# Editing an antibody Fv against 2-iminobutanoate/2-iminopropanoate deaminase

Target, 2-iminobutanoate/2-iminopropanoate deaminase: MTQTKIAIATKEAPAAIGPYSQAIRVGDTLFASGQIGLDPATGTLVAGGIAEQTTRVFENIKAVLAQAGLDLVHVVKTTVFLRSMSDFAAVNEIYAKYLAPTGVIPPARSTIAVAGLPKDALVEIEVIAKEA

Starting Fv, numbered sequentially along each chain: VH: EVQLQESGPSLVKPSQTLSLTCSVTGDSVSRRRWSWIRKFPGNKLEYMGYILASGRTHYHPSLKSRISITRDTSKNQHYLQLSSVTTEDTATYYCANNNGEYWGEGTLVTVSA VL: DIVLTQSPATLSVTPGDSVSLSCRASQSVVQNLHWYQQKSHESPRLLIKYAKVLNSGIPSRFSGSGSGTDFTLSINSVETEDFGMYFCQQDYDSPFTFGGGTKLEIK

All structures and binding outcomes described here came from computation rather than experiment.

## Variant 1: VL Y92→Q, F96→N

The binder carrying VL Y92→Q and F96→N was predicted to underperform the running best, the starting Fv, by a wide margin. In CDR-L3, VL Y92 had lain against the target's A9–T10–K11 loop and formed a backbone-to-backbone hydrogen bond with K11, while VL F96 grazed target Q67. The variant could not be placed reliably on the target, perhaps because smaller polar side chains filled the aromatic rings' space poorly.

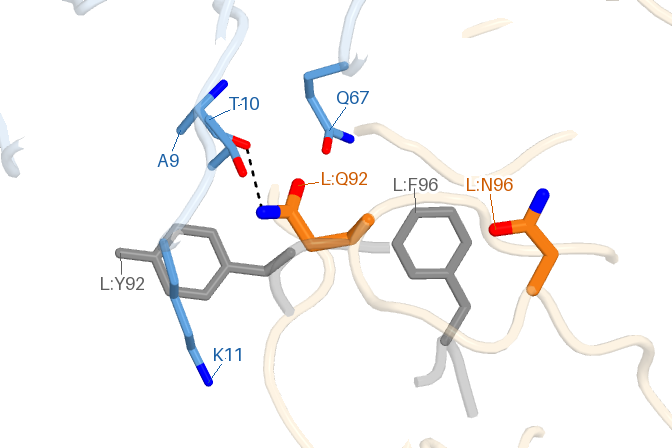
VL Y92→Q and F96→N with target A9, T10, K11 and Q67; close-ups show old side chains gray, new ones orange and target residues blue. These views use one predicted model apiece and draw its polar contacts as dashes; the discussion ignores those that don't recur across predictions.

## Variant 2: VH S54→L; VL Y92→F

With VH S54→L and VL Y92→F, the binder likely ranked far below the running best. In CDR-H2, leucine replaced the serine's hydrogen bond to target D71 with a backbone one and extended its packing to L72 and V73. VL F92 still covered target A9–K11 but lost the backbone bond to K11, and VH L52 left target G69. The added hydrophobic contact apparently did not compensate.

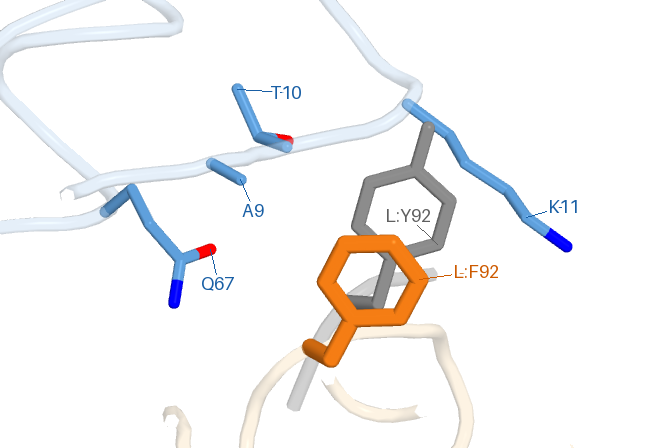
VL Y92→F with target A9, T10, K11 and Q67.

## Variant 3: VH H58→K, N99→E

For VH H58→K and N99→E, the predicted verdict was an improved binder, and both edits were carried forward. Neither original residue had made steady contact. VH K58 in CDR-H2 now formed a salt bridge with target E12, and VH E99 in CDR-H3 formed another with R25 on a target strand. Complementing these unused charges plausibly helped, although only the VH K58 bridge appeared in later running bests.

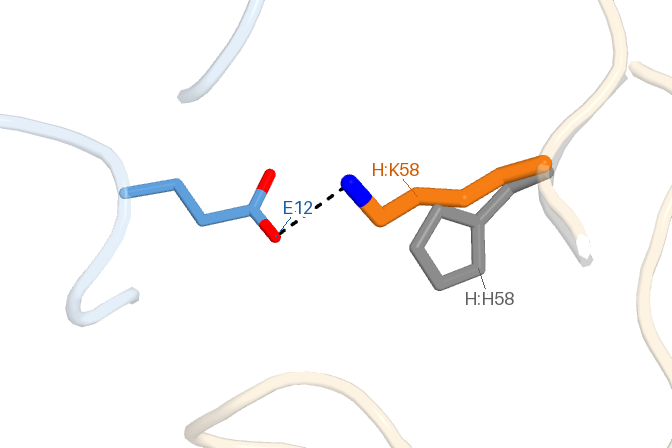
VH H58→K with target E12.

## Variant 4: VH G100→R; VL K52→N, V53→I, S94→F

The binder carrying VH G100→R with VL K52→N, V53→I and S94→F was predicted to outperform the running best, and all four edits were kept. VH R100 and VL N52 made no steady contact, while VL I53 and F94 only brushed target I6 and E12, respectively, like their predecessors. VH R56 stopped packing against target K62, and VL D91 kept only its backbone bond to target Q67. These contacts did not explain the gain.

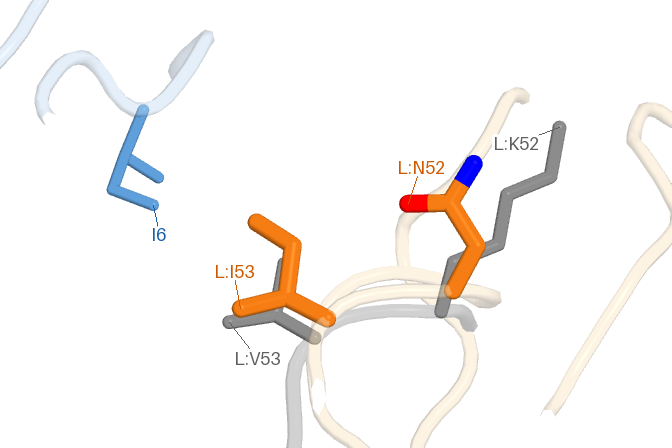
VL V53→I and K52→N with target I6.

## Variant 5: VH R33→K, R56→Y

With VH R33→K and R56→Y, the binder likely ranked below the running best. In CDR-H1, lysine preserved the arginine's hydrogen bond to the backbone of target A66 and its packing against G69. In CDR-H2, tyrosine removed a like-charge approach to target K62 but gave up the salt bridge with D71. VH L52 also lost target G69. The bridge may have been worth more than the relief from repulsion.

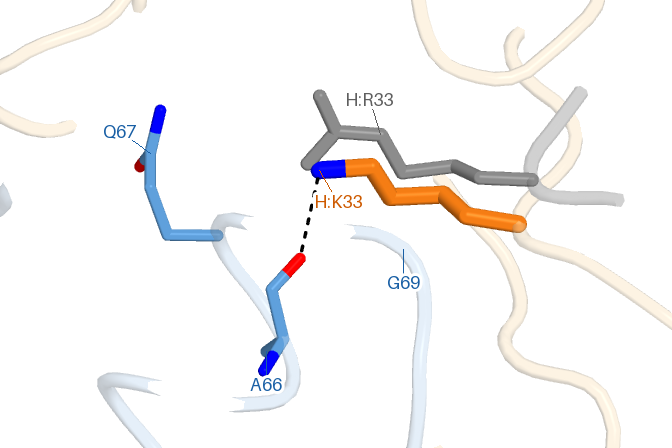
VH R33→K with target A66, Q67 and G69.

## Variant 6: VH R33→S, R56→K

For VH R33→S and R56→K, the predicted verdict was a severely impaired binder. VH S33 bonded to the backbone of target G69 instead of A66, and VH R32 lost its salt bridge with target E131. VH K56 remained near the positive target K62 without bridging to D71. Charge alone therefore seemed insufficient at this position, where arginine's longer reach and broader hydrogen-bonding group may have mattered.

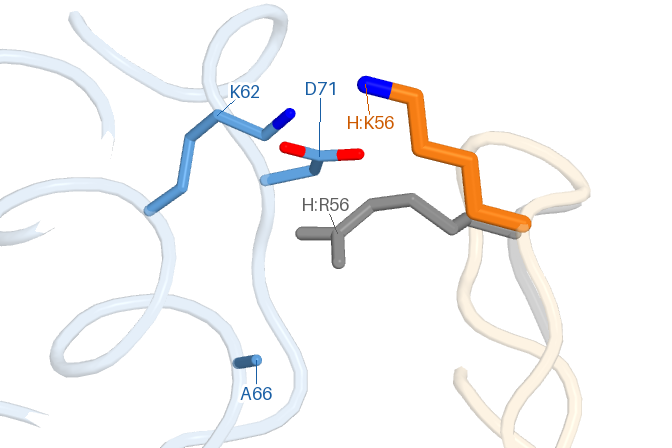
VH R56→K with target K62, A66 and D71.

## Variant 7: VH E99→Y; VL D91→R

The binder carrying VH E99→Y and VL D91→R was predicted to fall far short of the running best. Where glutamate had only skimmed target R25, VH Y99 hydrogen-bonded to it and packed against R25 and E131. VL R91, in CDR-L3, kept the backbone bond to target Q67. Despite new hydrogen bonds elsewhere, VH L52 lost its packing on target A66 and G69, and VH S54 its packing on D71. The bulkier residues may have unseated CDR-H2.

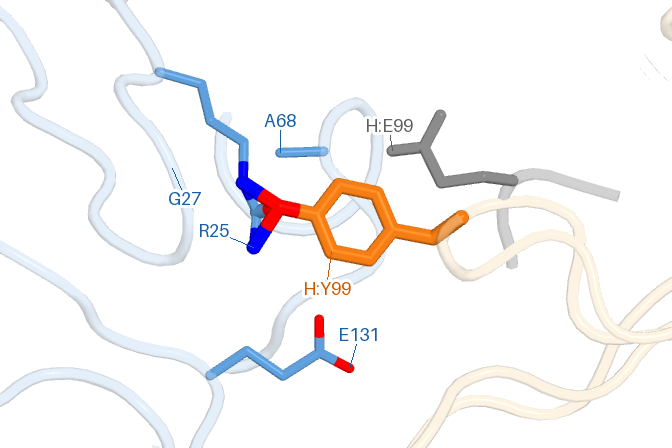
VH E99→Y with target R25, G27, A68 and E131, the old binder superimposed on the new pose.

## Variant 8: VH R56→K; VL Y50→Q, D91→L, Y92→Q

With VH R56→K and VL Y50→Q, D91→L and Y92→Q, the binder likely ranked far below the running best. VL Q50 still packed against target I6, but the pose shifted. VL Q92 left target A9–K11 and took over the backbone bond to Q67 from VL position 91. In CDR-L1, VL Q27 and N32 lost their hydrogen bonds to target K11 and A9, while VH positions 56 and 58 lost their salt bridges. New contacts with target D71 and H74 apparently could not replace the hold on the A9–E12 loop.

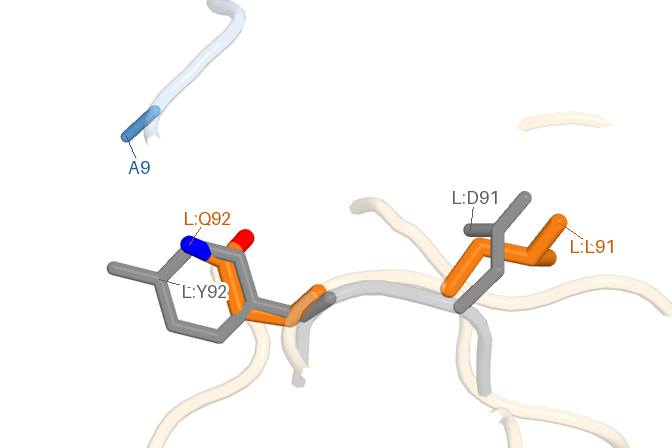
VL Y92→Q and D91→L with target A9, the old binder superimposed on the new pose.

## Variant 9: VH Y50→W, A53→T, S54→G; VL Y92→F

For VH Y50→W, A53→T and S54→G with VL Y92→F, the predicted verdict was an impaired binder. VH W50 and T53 turned glancing contacts with target A66 and H74, respectively, into packing. This time VL F92 retained the tyrosine's contacts, including the backbone bond to target K11. VH G54, lacking a side chain, lost the hydrogen bond and packing at target D71, a possible but unisolated cause of the decline.

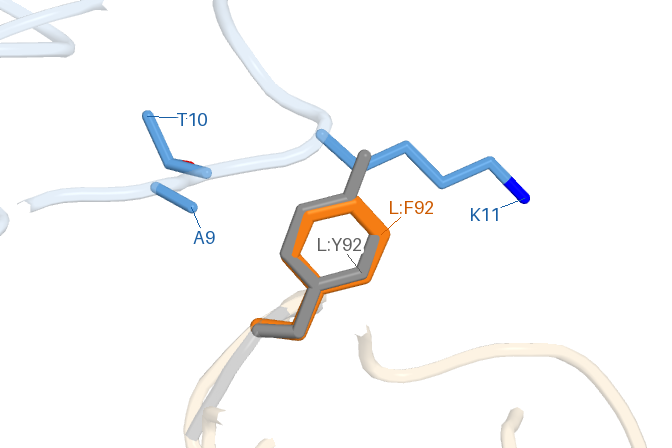
VL Y92→F with target A9, T10 and K11.

## Variant 10: VH R33→G, N98→L

The binder carrying VH R33→G and N98→L was predicted to roughly match the running best, which was retained. Glycine gave up the arginine's contacts with target A66 and G69, and VH R32 lost its bridge to target E131. VH L98 in CDR-H3 touched the target only lightly, as asparagine had. These CDR-H1 contacts thus appeared dispensable, unless the leucine compensated in a way its contacts did not reveal.

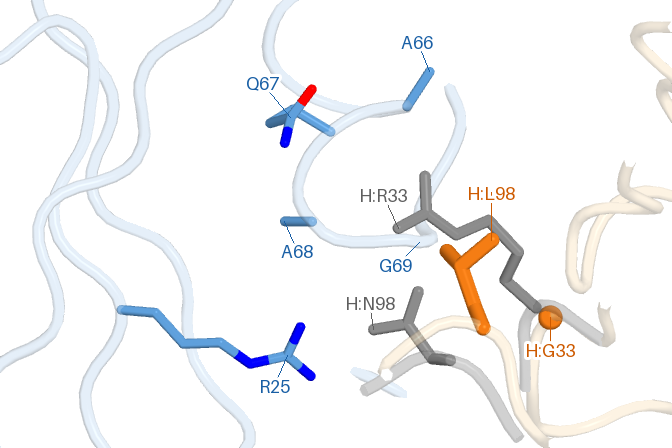
VH N98→L and R33→G with target R25, A66, Q67, A68 and G69.

## Variant 11: VL D91→L, Y92→F

With VL D91→L and Y92→F, the binder likely ranked far below the running best. VL L91 kept the backbone bond to target Q67, but VL F92 packed only against A9, losing T10 and K11. VL Q27 also lost its hydrogen bond to target K11. Since phenylalanine had preserved the tyrosine's contacts in variant 9, the neighboring leucine may have contributed to the slippage.

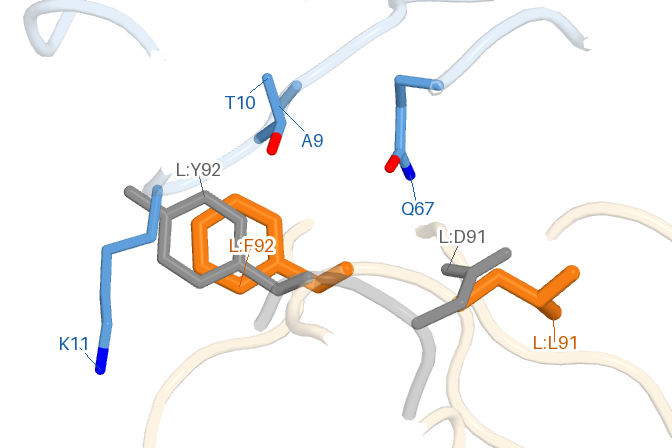
VL Y92→F and D91→L with target A9, T10, K11 and Q67.

## Variant 12: VL Q27→E, N32→Y

For VL Q27→E and N32→Y, the predicted verdict was a strongly impaired binder. Although opposite in charge to target K11, VL E27 formed no salt bridge and lost the glutamine's hydrogen bond. VL Y32 kept the bond to the backbone of target A9, added one to A7 and packed against Q67. However, VL Y92 lost target T10, VH L52 lost A66 and VH K58 lost E12, suggesting that the larger ring disturbed the surrounding fit.

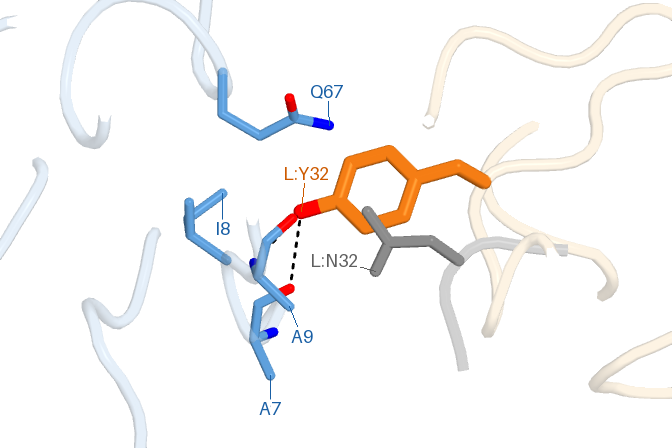
VL N32→Y with target A7, I8, A9 and Q67.

## Variant 13: VH E101→D; VL F96→W

The binder carrying VH E101→D and VL F96→W was predicted to outperform the running best and replaced it. VH position 101 made no steady contact before or after, and VL W96 grazed target Q67 as phenylalanine had. VH R33 exchanged packing on target G69 for a hydrogen bond to the Q67 backbone, and VH R56 packed against target K62 again. VH R100 lay near the like-charged target R25 but bridged to E131. Any benefit was probably indirect, through the seating of the binder's loops.

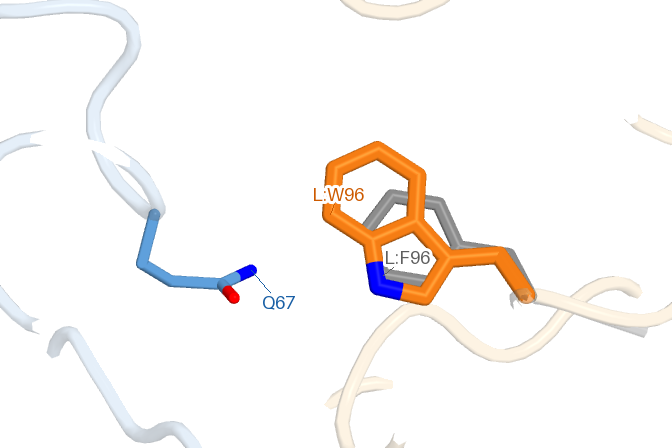
VL F96→W with target Q67.

## Variant 14: VH A53→D, S54→N, R56→T; VL Y92→L

With VH A53→D, S54→N and R56→T plus VL Y92→L, the binder likely ranked far below the running best. No dependable pose emerged. The edits removed the serine and arginine that had held target D71, introduced an acid beside them and took away the ring covering target A9–K11. Disrupting both patches together plausibly left too little to anchor the Fv.

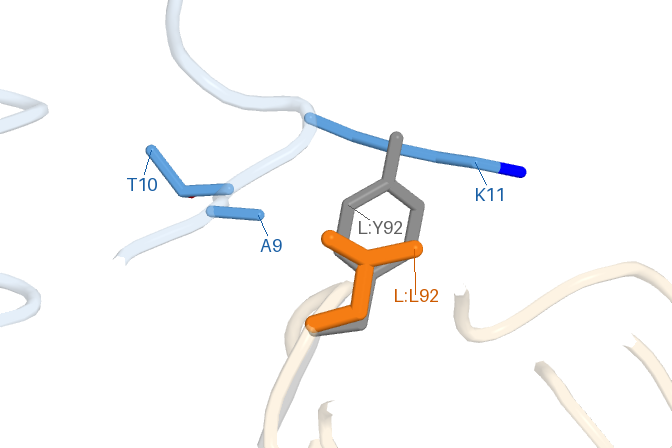
VL Y92→L with target A9, T10 and K11.

## Variant 15: VH E99→Y, R100→L; VL I53→V, N55→D

For VH E99→Y and R100→L with VL I53→V and N55→D, the predicted verdict was an impaired binder. VH Y99 again hydrogen-bonded to and packed against target R25, while contacts at the edited CDR-L2 positions were unchanged. VH L100 avoided the like charge of R25 but forfeited the salt bridge with target E131, and VH R56 stopped packing against target K62. These losses may have outweighed the tyrosine's contribution.

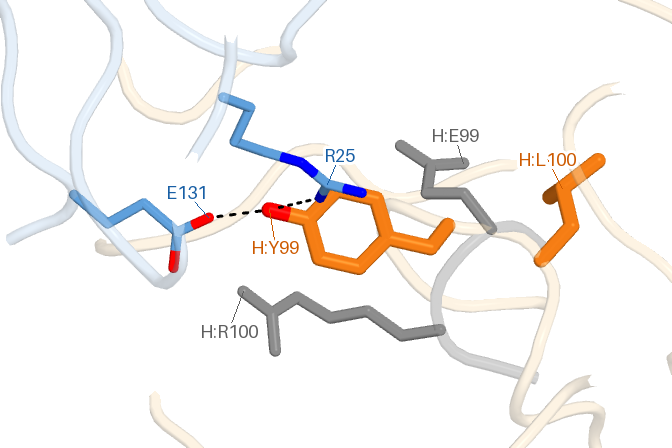
VH E99→Y and R100→L with target R25 and E131.

## Variant 16: VL D91→L, Y92→W

The binder carrying VL D91→L and Y92→W was predicted to underperform the running best substantially. VL L91 retained the backbone bond to target Q67. VL W92 packed against target A9 and K11 but lost T10 and the backbone bond to K11. VL Q27 and VH R33 lost their hydrogen bonds to target K11 and Q67, respectively. As in variant 11, the hold on the loop appeared loosened, and a new bridge from VH R100 to target D28 did not offset this.

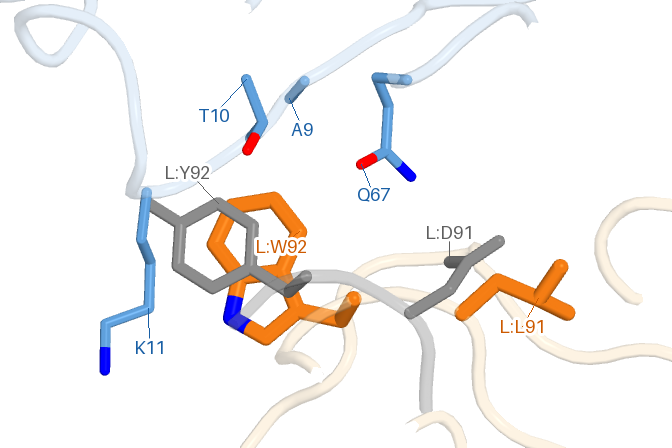
VL D91→L and Y92→W with target A9, T10, K11 and Q67.

## Final design and target preferences

Variant 13 was the overall best, with a confidently modelled interface and predicted binding far better than the start. It carried VH H58→K, N99→E, G100→R and E101→D, together with VL K52→N, V53→I, S94→F and F96→W.

Final sequence: VH: EVQLQESGPSLVKPSQTLSLTCSVTGDSVSRRRWSWIRKFPGNKLEYMGYILASGRTKYHPSLKSRISITRDTSKNQHYLQLSSVTTEDTATYYCANNERDYWGEGTLVTVSA VL: DIVLTQSPATLSVTPGDSVSLSCRASQSVVQNLHWYQQKSHESPRLLIKYANILNSGIPSRFSGSGSGTDFTLSINSVETEDFGMYFCQQDYDFPWTFGGGTKLEIK

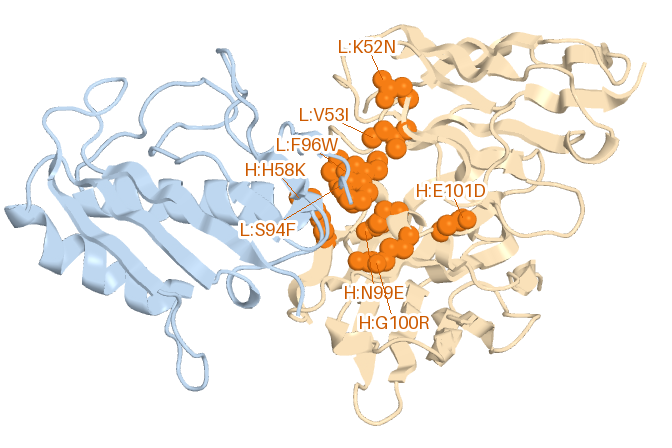
The final complex, with the target pale blue, the binder pale orange and side chains differing from the start as orange spheres.

At the target's A9–K11 loop, the predictions favored tyrosine at VL 92, supported by the polar amides of VL Q27 and N32 and a salt bridge from VL D93 to K11. Beside target Q67 they favored aspartate at VL 91. Every variant altering VL 91 or 92 ranked lower, although neither position was edited alone.

At target D71, they favored the small hydroxyl side chain of VH S54 and arginine at VH 56, with VH L52 packed against target A66 and G69. Lysine at VH 58 and arginine at VH 100 suited the acidic target E12 and E131. The contacts of VH R32 and R33 seemed less essential.

Overall, the predictions favored pairing unused target charges and making modest changes around an intact core. They disfavored leucine or arginine at VL 91, replacing VH R56 even with lysine, and adding bulk that gained local contacts at the expense of those at target A9–K11 or A66–D71.